Interviewer: The target is a DUF6957 family protein from Marinobacter.

Target sequence: MNADTIVRNWYLVDFTQDGKRLEKRVLWGIVVEDRKGRWIPGDWCCTSLVLEEFEDQLFKTRNSLYQADGEGIRMEAPVETVELLRAGYSPDQWEALASIRSTLNSGSTGDS

Starting nanobody, numbered sequentially: EVQLVESGGGLVQAGGSLRLSCVASGIFSNIDGMAWYRQPPGNERDWVATIEQRSTDYADSVKGRFTVSRDNAKNTLYLQMNSLEPEDTATYYCWDDWLEIWGQGTLVTVSS

This is the structural model for those sequences.
Amino acid sequence: MNADTIVRNWYLVDFTQDGKRLEKRVLWGIVVEDRKGRWIPGDWCCTSLVLEEFEDQLFKTRNSLYQADGEGIRMEAPVETVELLRAGYSPDQWEALASIRSTLNSGSTGDS
Amino acid sequence: EVQLVESGGGLVQAGGSLRLSCVASGIFSNIDGMAWYRQPPGNERDWVATIEQRSTDYADSVKGRFTVSRDNAKNTLYLQMNSLEPEDTATYYCWDDWLEIWGQGTLVTVSS
């Protein structure tokens, strides 16, 4: 199979809600090559739902086949985090953002 | 409740054009896959077109005549149908990968 898009530094994110897996997952990564002309190399990419996974880190969405190159991270995340992925924040970035927000919210609550 | 509502169907002469709309209520997702399917009278539901992010794909029978597009601000999927043929007569349905739901359908009739 020839992939449409190659990504590196990738995350495969399985979403949860109320502690339960939703059976919804997306791939996030940095574009190495895109044969469909959607991205240029170095752009971030967040896919639509990954419907199928093949050997050698190939991931299929409805329209496209993605090759995840090199090492990546497979993780779970609350479904509301999809908005951060789609805004271009990698999981390591929004985890840092969530930690900063938690610290600020705790300080606000503690003022009382 | 989350719903998909198709509109824009009707009666059109062969060679004519129609533009279908599908309005989605609910989850913000301007990059999830959405698709058009159609069900000709007495037949199975067939895939027509898909849009995933900035990538589109079409069934061979409609390629070059149909264009799928999305208005993210209105959360609306469009299908522009040109050079319509009697074989395009069907009920057209939209599908959203994230929501995993169908719309109610909109009937397109192409007369000779």
């Amino acid at each position: 199979m020839n992939a449409d898009t190659i990504v590196r530094n990738w995350y495969l994110v399985d979403f949860t809600q109320d502690g339960k897996r939703l059976e919804k997952r997306v791939l996030w990564g940095i574009v190495v090559e895109d044969r469909k002309g959607r991205w240029i190399p170095g752009d971030w990419c967040c896919t639509s739902l990954v419907l199928e996974e093949f050997e050698d880190q190939l991931f299929k969405t409805r329209n496209s086949l993605y090759q995840a190159d090199g090492e990546g991270i497979r993780m779970e995340a609350p479904v509301e985090t999809v908005e951060l992925l789609r805004a271009g924040y990698s999981p390591d970035q929004w985890e840092a953002l969530a930690s900063i927000r938690s610290t600020l919210n705790s300080g606000s609550t503690g003022d009382s | 409740e989350v719903q998909l509502v198709e509109s824009g169907g009707g009666l059109v002469q062969a060679g004519g054009s129609l533009r279908l709309s599908c309005v989605a209520s609910g989850i913000f997702s301007n990059i999830d896959g959405m698709a058009w399917y159609r069900q000709p009278p007495g037949n199975e539901r067939d895939w027509v077109a898909t849009i995933e992010q900035r990538s589109t794909d079409y069934a061979d029978s409609v390629k070059g005549r149909f264009t799928v597009s999305r208005d993210n601000a209105k959360n609306t999927l469009y299908l522009q149908m040109n050079s319509l043929e009697p074989e395009d007569t069907a009920t057209y349905y939209c599908w959203d990968d994230w929501l995993e739901i169908w719309g109610q359908g909109t009937l397109v009739t192409v007369s000779s």

Designer: The structures and binding effects are computed predictions, not measurements, and may be mistaken.

Interviewer: The first round changes the binder by T56S/W98Y. What happens?

Designer: It is a poorer predicted binder, so the starting design remains the baseline. In CDR3, the binder's W98 lies against the target's F15, K24, L49, V79 and V82, a mostly hydrophobic patch, while T56 in CDR2 only grazes target N63. The variant has no reliable placement. Tyrosine's hydroxyl may suit that patch badly, though the two changes can't be separated.

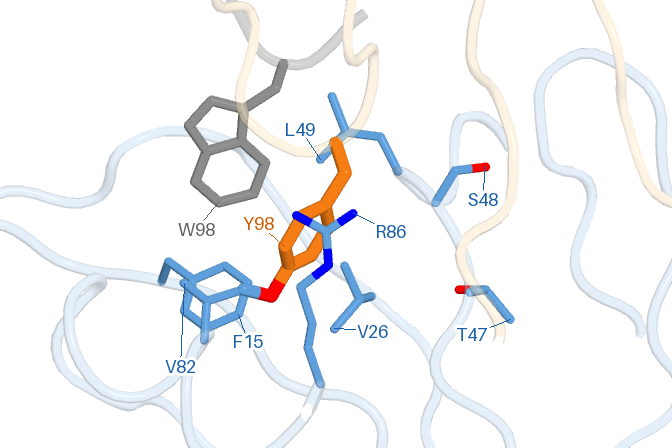
W98Y near target F15, L49 and V82, with the old side chain gray, the new one orange and target residues blue. The close-ups each come from a single predicted structure, whose polar contacts are dashed; only those that persist from model to model count as bonds in the text.

Interviewer: What about F28H, in CDR1?

Designer: Predicted binding is essentially unchanged, and the baseline stays. The binder's F28 only brushes the target's E83 and R86, and histidine makes no lasting contact. This ring seems to contribute little.

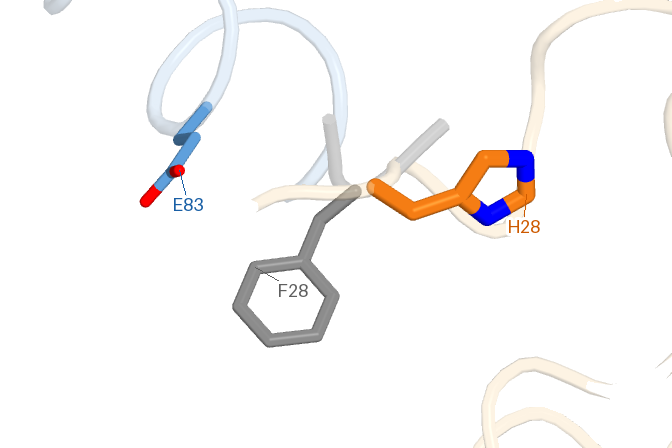
F28H beside target E83.

Interviewer: How does G33T/W98F fare?

Designer: It brings a predicted gain and becomes the baseline. In CDR1, threonine rests against the target's S48, which glycine hardly reached. Phenylalanine keeps tryptophan's contacts, including the backbone hydrogen bond to target K24, and adds V26 and R86. Nearby, the binder's D97 gains a hydrogen bond to the backbone of target L49, while binder E52 leaves S48. A wholly nonpolar ring plausibly suits the patch, but either change could be responsible.

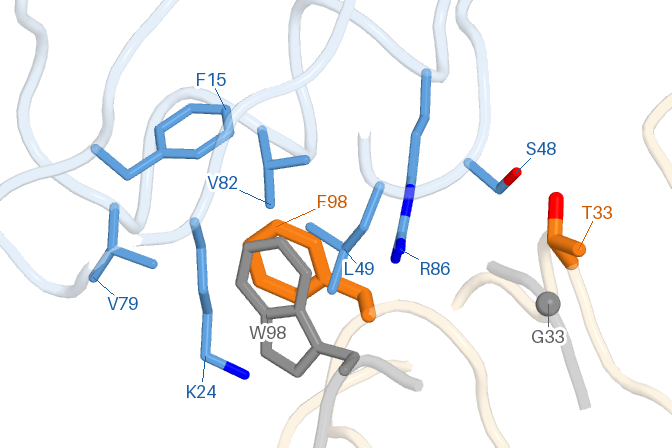
G33T/W98F with target F15, K24, S48, L49, V79, V82 and R86.

Interviewer: Next, D32R reverses a charge in CDR1.

Designer: The prediction comes out about level, so we keep the baseline. The binder's D32 forms a salt bridge with the target's R86, whereas arginine finds no stable partner. Either that bridge is worth little, or new contacts compensate, such as binder R54 hydrogen bonding to the backbone of target W44.

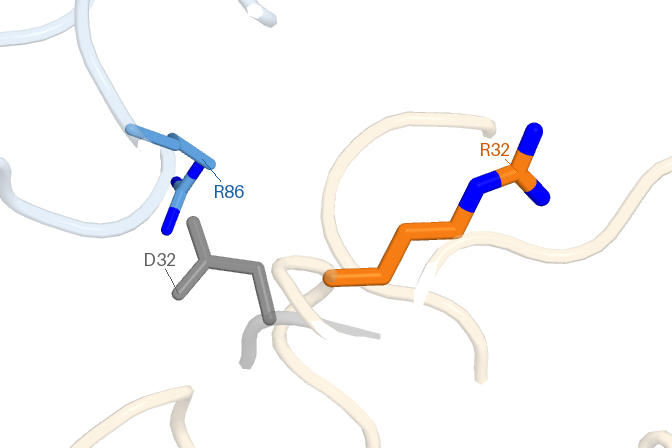
D32R beside target R86.

Interviewer: And F28G/F98G?

Designer: That is a large predicted loss, with no dependable pose. The binder's F28 merely skims target E83, but F98 covers the patch around the target's F15, L49 and V82. Glycine leaves no side chain to fill that space. I suspect position 98, although both rings go at once.

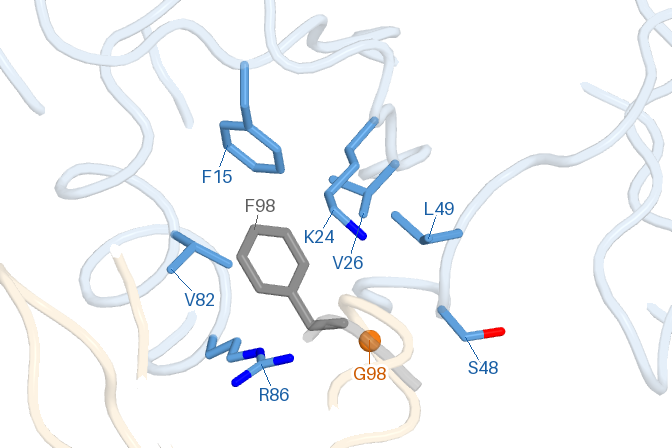
F98G with target F15, K24, V26, L49 and V82.

Interviewer: What comes of R54T/F98L?

Designer: A much poorer predicted binder, whose position on the target is uncertain. The binder's R54, in CDR2, forms a salt bridge with target D43, which short, neutral threonine cannot replace. Leucine keeps position 98 hydrophobic but gives up the flat ring. This round alone can't apportion the loss.

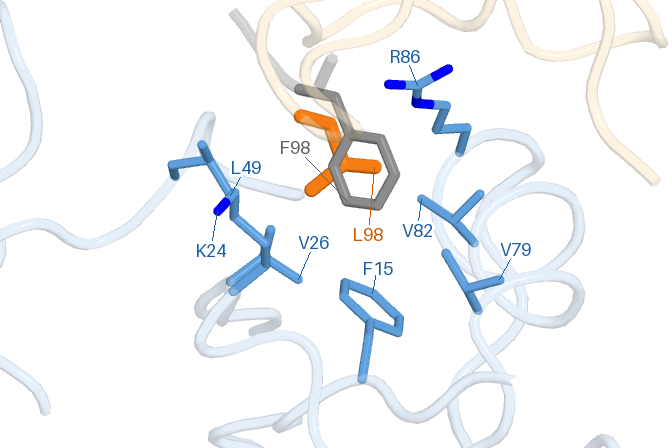
F98L among target F15, V26, L49, V79 and V82.

Interviewer: What does D97R do in CDR3?

Designer: It causes a large predicted loss. The binder's D97 sits against the target's S48 and L49 and hydrogen bonds to the L49 backbone, while the arginine variant has no convincing pose. Aspartate's short side chain can accept a bond from a backbone NH. Arginine's cannot, and it may also be repelled by the target's nearby R62.

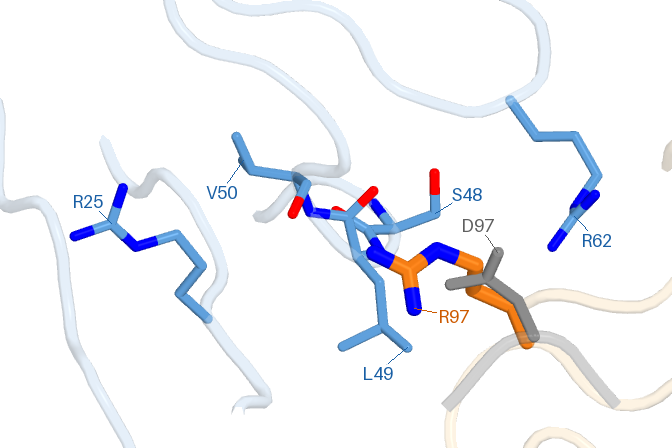
D97R laid onto the earlier design's pose, near target S48, L49 and R62.

Interviewer: Then there is Q53D/S55R, both in CDR2.

Designer: This is a poorer predicted binder, and it can't be placed with confidence. In the baseline, the binder's Q53 hydrogen bonds to target W39 and leans on W44, and binder S55 touches target R38. Aspartate is shorter than glutamine and lacks its hydrogen bond donor, while the new arginine would bring like charges together. Either could hurt.

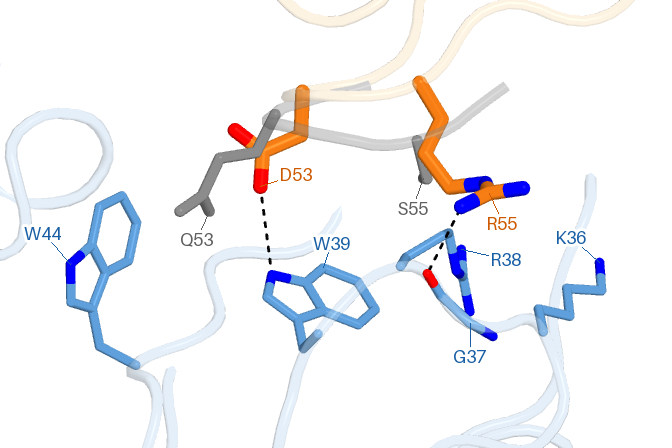
Q53D/S55R near target R38, W39 and W44.

Interviewer: How about F28G/F98R?

Designer: The predicted loss is large, and no clear binding arrangement emerges. The binder again gives up F28's glancing contact with target E83. Probably more serious, arginine replaces F98 with a charge aimed at a hydrophobic patch bordered by the target's positive K24 and R86.

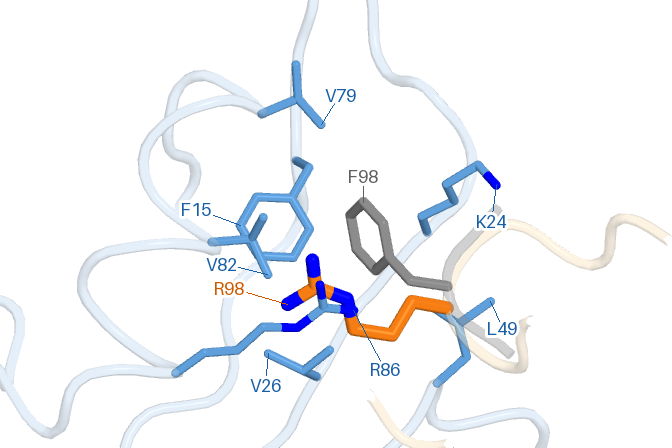
F98R laid onto the earlier design's pose, with target F15, K24, L49, V82 and R86.

Interviewer: And F98L by itself?

Designer: It is a far poorer predicted binder, again without a trustworthy pose. So leucine is enough to cause a large loss, with no need for R54T. Hydrophobicity alone appears insufficient here: a branched side chain probably can't span the target's F15, L49, V79 and V82 as the ring does.

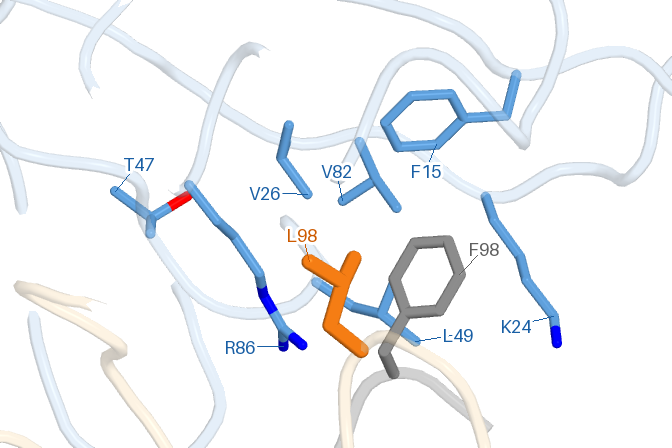
F98L with target F15, K24, V26, L49 and V82.

Interviewer: What is the outcome for D32L/E52N?

Designer: A large predicted loss. The baseline has salt bridges from binder D32 to target R86 and from binder E52, in CDR2, to target R38. Neutral replacements can form neither, and the pose becomes uncertain. Since D32R was tolerated, I lean toward E52 or the combined loss as the cause.

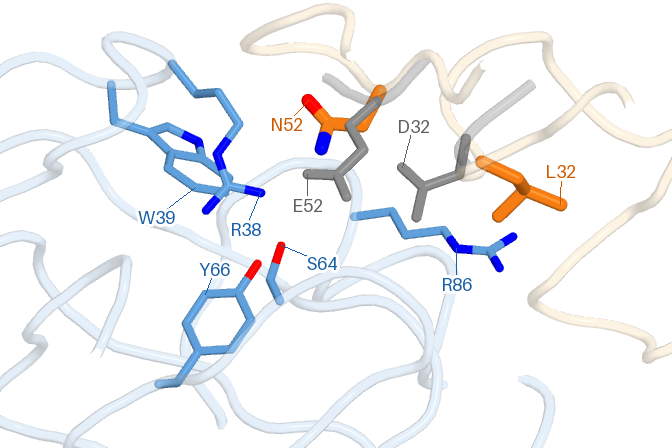
D32L/E52N laid onto the earlier design's pose, near target R38, W39 and R86.

Interviewer: At the same positions, what about D32T/E52R?

Designer: This too is a much poorer predicted binder with no settled placement. The same salt bridges are forfeited, and the binder now offers a positive charge toward the target's R38. Both rounds fit a preference for an acid at 52, though neither isolates it.

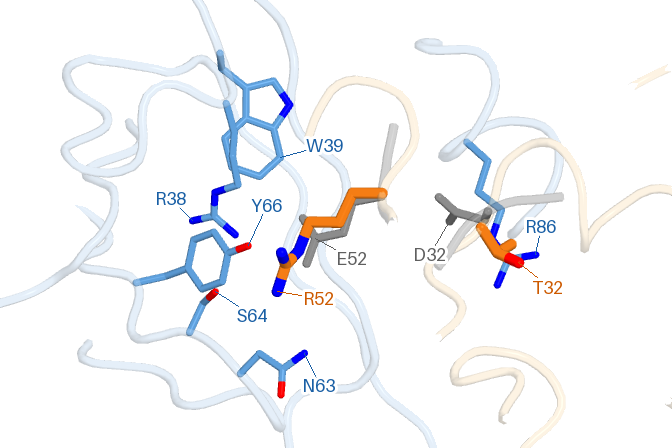
D32T/E52R laid onto the earlier design's pose, near target R38, N63 and R86.

Interviewer: Where does T33V/D97W leave things?

Designer: With a predicted loss, so the G33T/W98F design is still the baseline. Valine touches the target's S48 as threonine does. Tryptophan, however, lies against target R62 and gives up aspartate's contacts with S48 and L49, including the backbone hydrogen bond. The binder shifts, and its E52 and R54 lose their salt bridges to target R38 and D43. Together with D97R, this suggests that D97 helps hold the pose, though valine may share the responsibility.

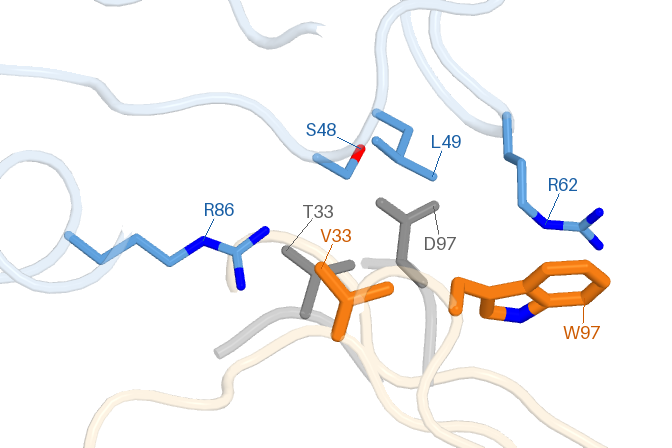
T33V/D97W with target S48, L49 and R62.

Interviewer: What happens with S55G?

Designer: It is a better predicted binder and takes over as the baseline. The contacts don't explain why. Glycine gives up serine's contact with the target's R38, binder Q53 loses its hydrogen bond to target W39, and binder F98 loses touch with target V26. Perhaps glycine lets CDR2 turn with less strain.

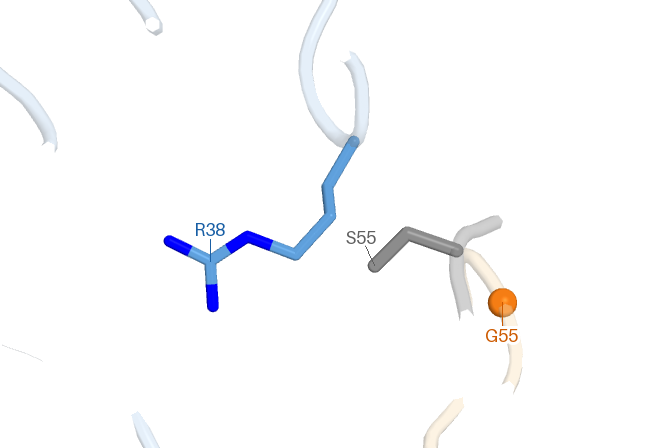
S55G beside target R38.

Interviewer: How does F98L do on this baseline?

Designer: Once more, the predicted loss is large. The binder's F98 still covers the target's F15, K24, L49, V79 and V82, and with leucine the pose is unresolved. The apparent need for a ring survives the change in CDR2.

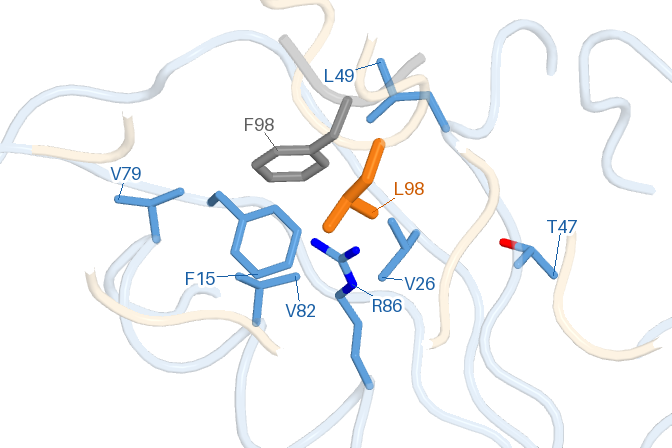
F98L near target F15, L49, V79 and V82.

Interviewer: Back in CDR1, what about I31L/D32W?

Designer: That gives a large predicted gain and is carried forward. The binder's I31 only grazes target R86, and leucine makes no persistent contact. Tryptophan gives up aspartate's salt bridge but still lies against R86, reaches the target's W44 and C46, and hydrogen bonds to the C46 backbone. Binder Q53 also gains hydrogen bonds to the backbones of W44 and C46.

An indole offers both a broad face for packing and an NH for bonding, which would suit this aromatic, arginine-lined surface. The contacts point to W32, although it isn't tested without I31L.

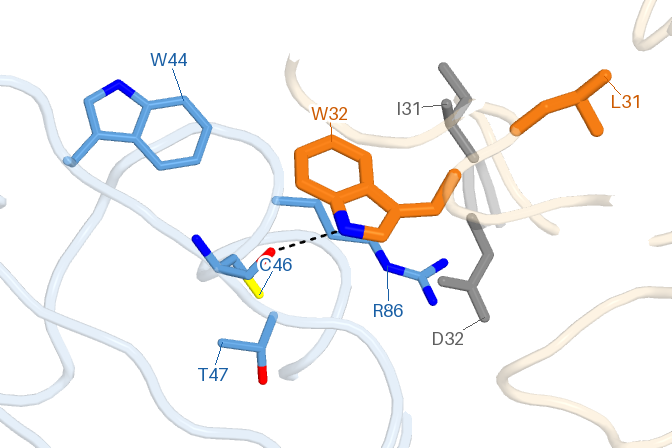
I31L/D32W with target W44, C46, T47 and R86.

Interviewer: And I27N/R54Y?

Designer: It is a poorer predicted binder, so the baseline holds. Position 27, in CDR1, has no regular target contact with either residue. Tyrosine keeps the binder's packing against target R38 and W39, but lacks arginine's salt bridge to D43 and its hydrogen bond to the R38 backbone. Binder E100 also loses its bridge to target K24. Packing alone seems not to replace R54's polar bonds, though an indirect effect of I27N is possible.

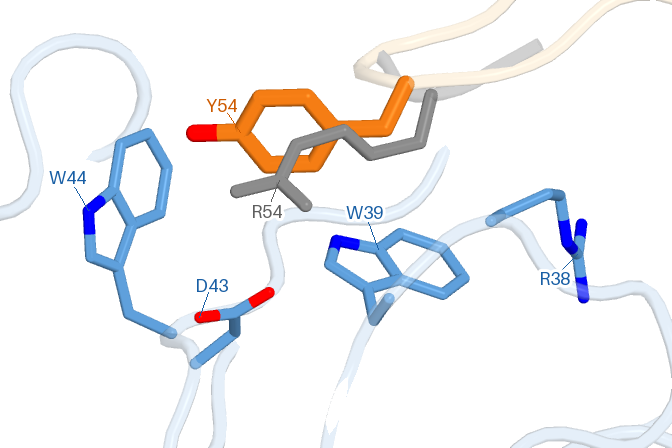
R54Y with target R38, W39, D43 and W44.

Interviewer: What does W32Q/T33L give?

Designer: A large predicted loss. Glutamine keeps the hydrogen bond to the target's C46 backbone and touches T47 and R86, but no longer packs against W44 and C46. Leucine still meets target S48. This suggests that tryptophan's broad surface matters beyond its hydrogen bond, though the bulkier leucine may contribute to the loss.

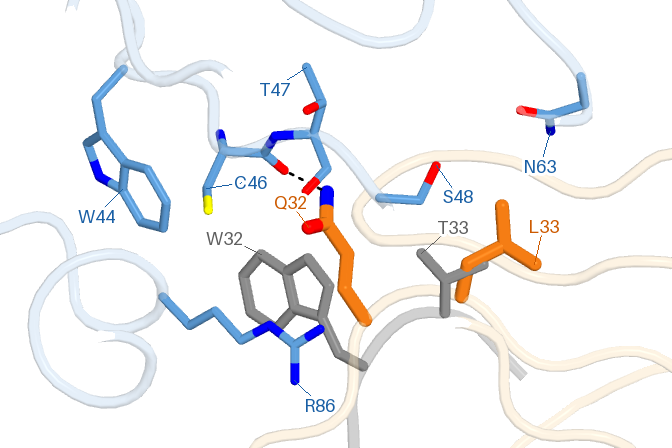
W32Q/T33L with target W44, C46, T47, S48 and R86.

Interviewer: Which design is best overall?

Designer: The one carrying I31L/D32W/G33T/S55G/W98F. It is a far better predicted binder than the starting nanobody, with a confidently modelled interface.

Final sequence: EVQLVESGGGLVQAGGSLRLSCVASGIFSNLWTMAWYRQPPGNERDWVATIEQRGTDYADSVKGRFTVSRDNAKNTLYLQMNSLEPEDTATYYCWDDFLEIWGQGTLVTVSS

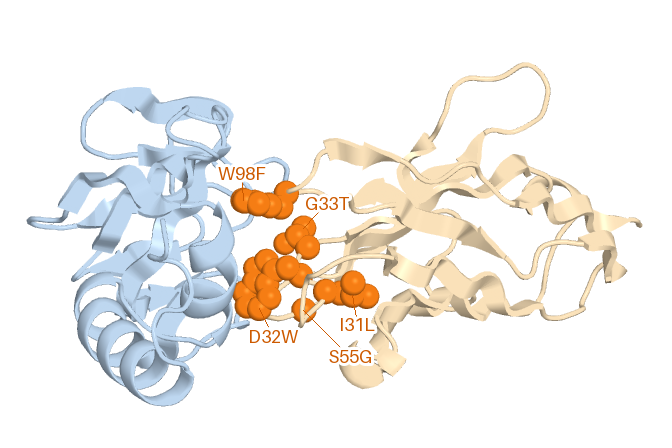
The whole final complex, with the target pale blue, the binder pale orange and side chains that differ from the start as orange spheres.

Interviewer: What does this target want from a binder?

Designer: The predictions favor two aromatic anchors. Phenylalanine at binder position 98 covers the target's F15, K24, V26, L49, V79 and V82. Tryptophan at 32 lies against the target's W44, C46 and R86 and bonds to the C46 backbone.

Around them, the favored residues are mostly polar. The binder's D97 bonds to the target's L49 backbone and pairs with R62, while binder R54 and E100 pair with target D43 and K24. Binder Q53 bonds to the target backbone at W44 and C46, and a compact threonine at 33 rests on target S48. Glycine is preferred to serine at 55, for reasons the contacts leave open.

The predictions argue most directly against leucine at 98 and arginine at 97. Evidence from paired changes also discourages glycine, arginine or tyrosine at 98, tryptophan at 97, and replacing W32, E52, Q53 or R54. They favor keeping both rings and the polar bonds around them.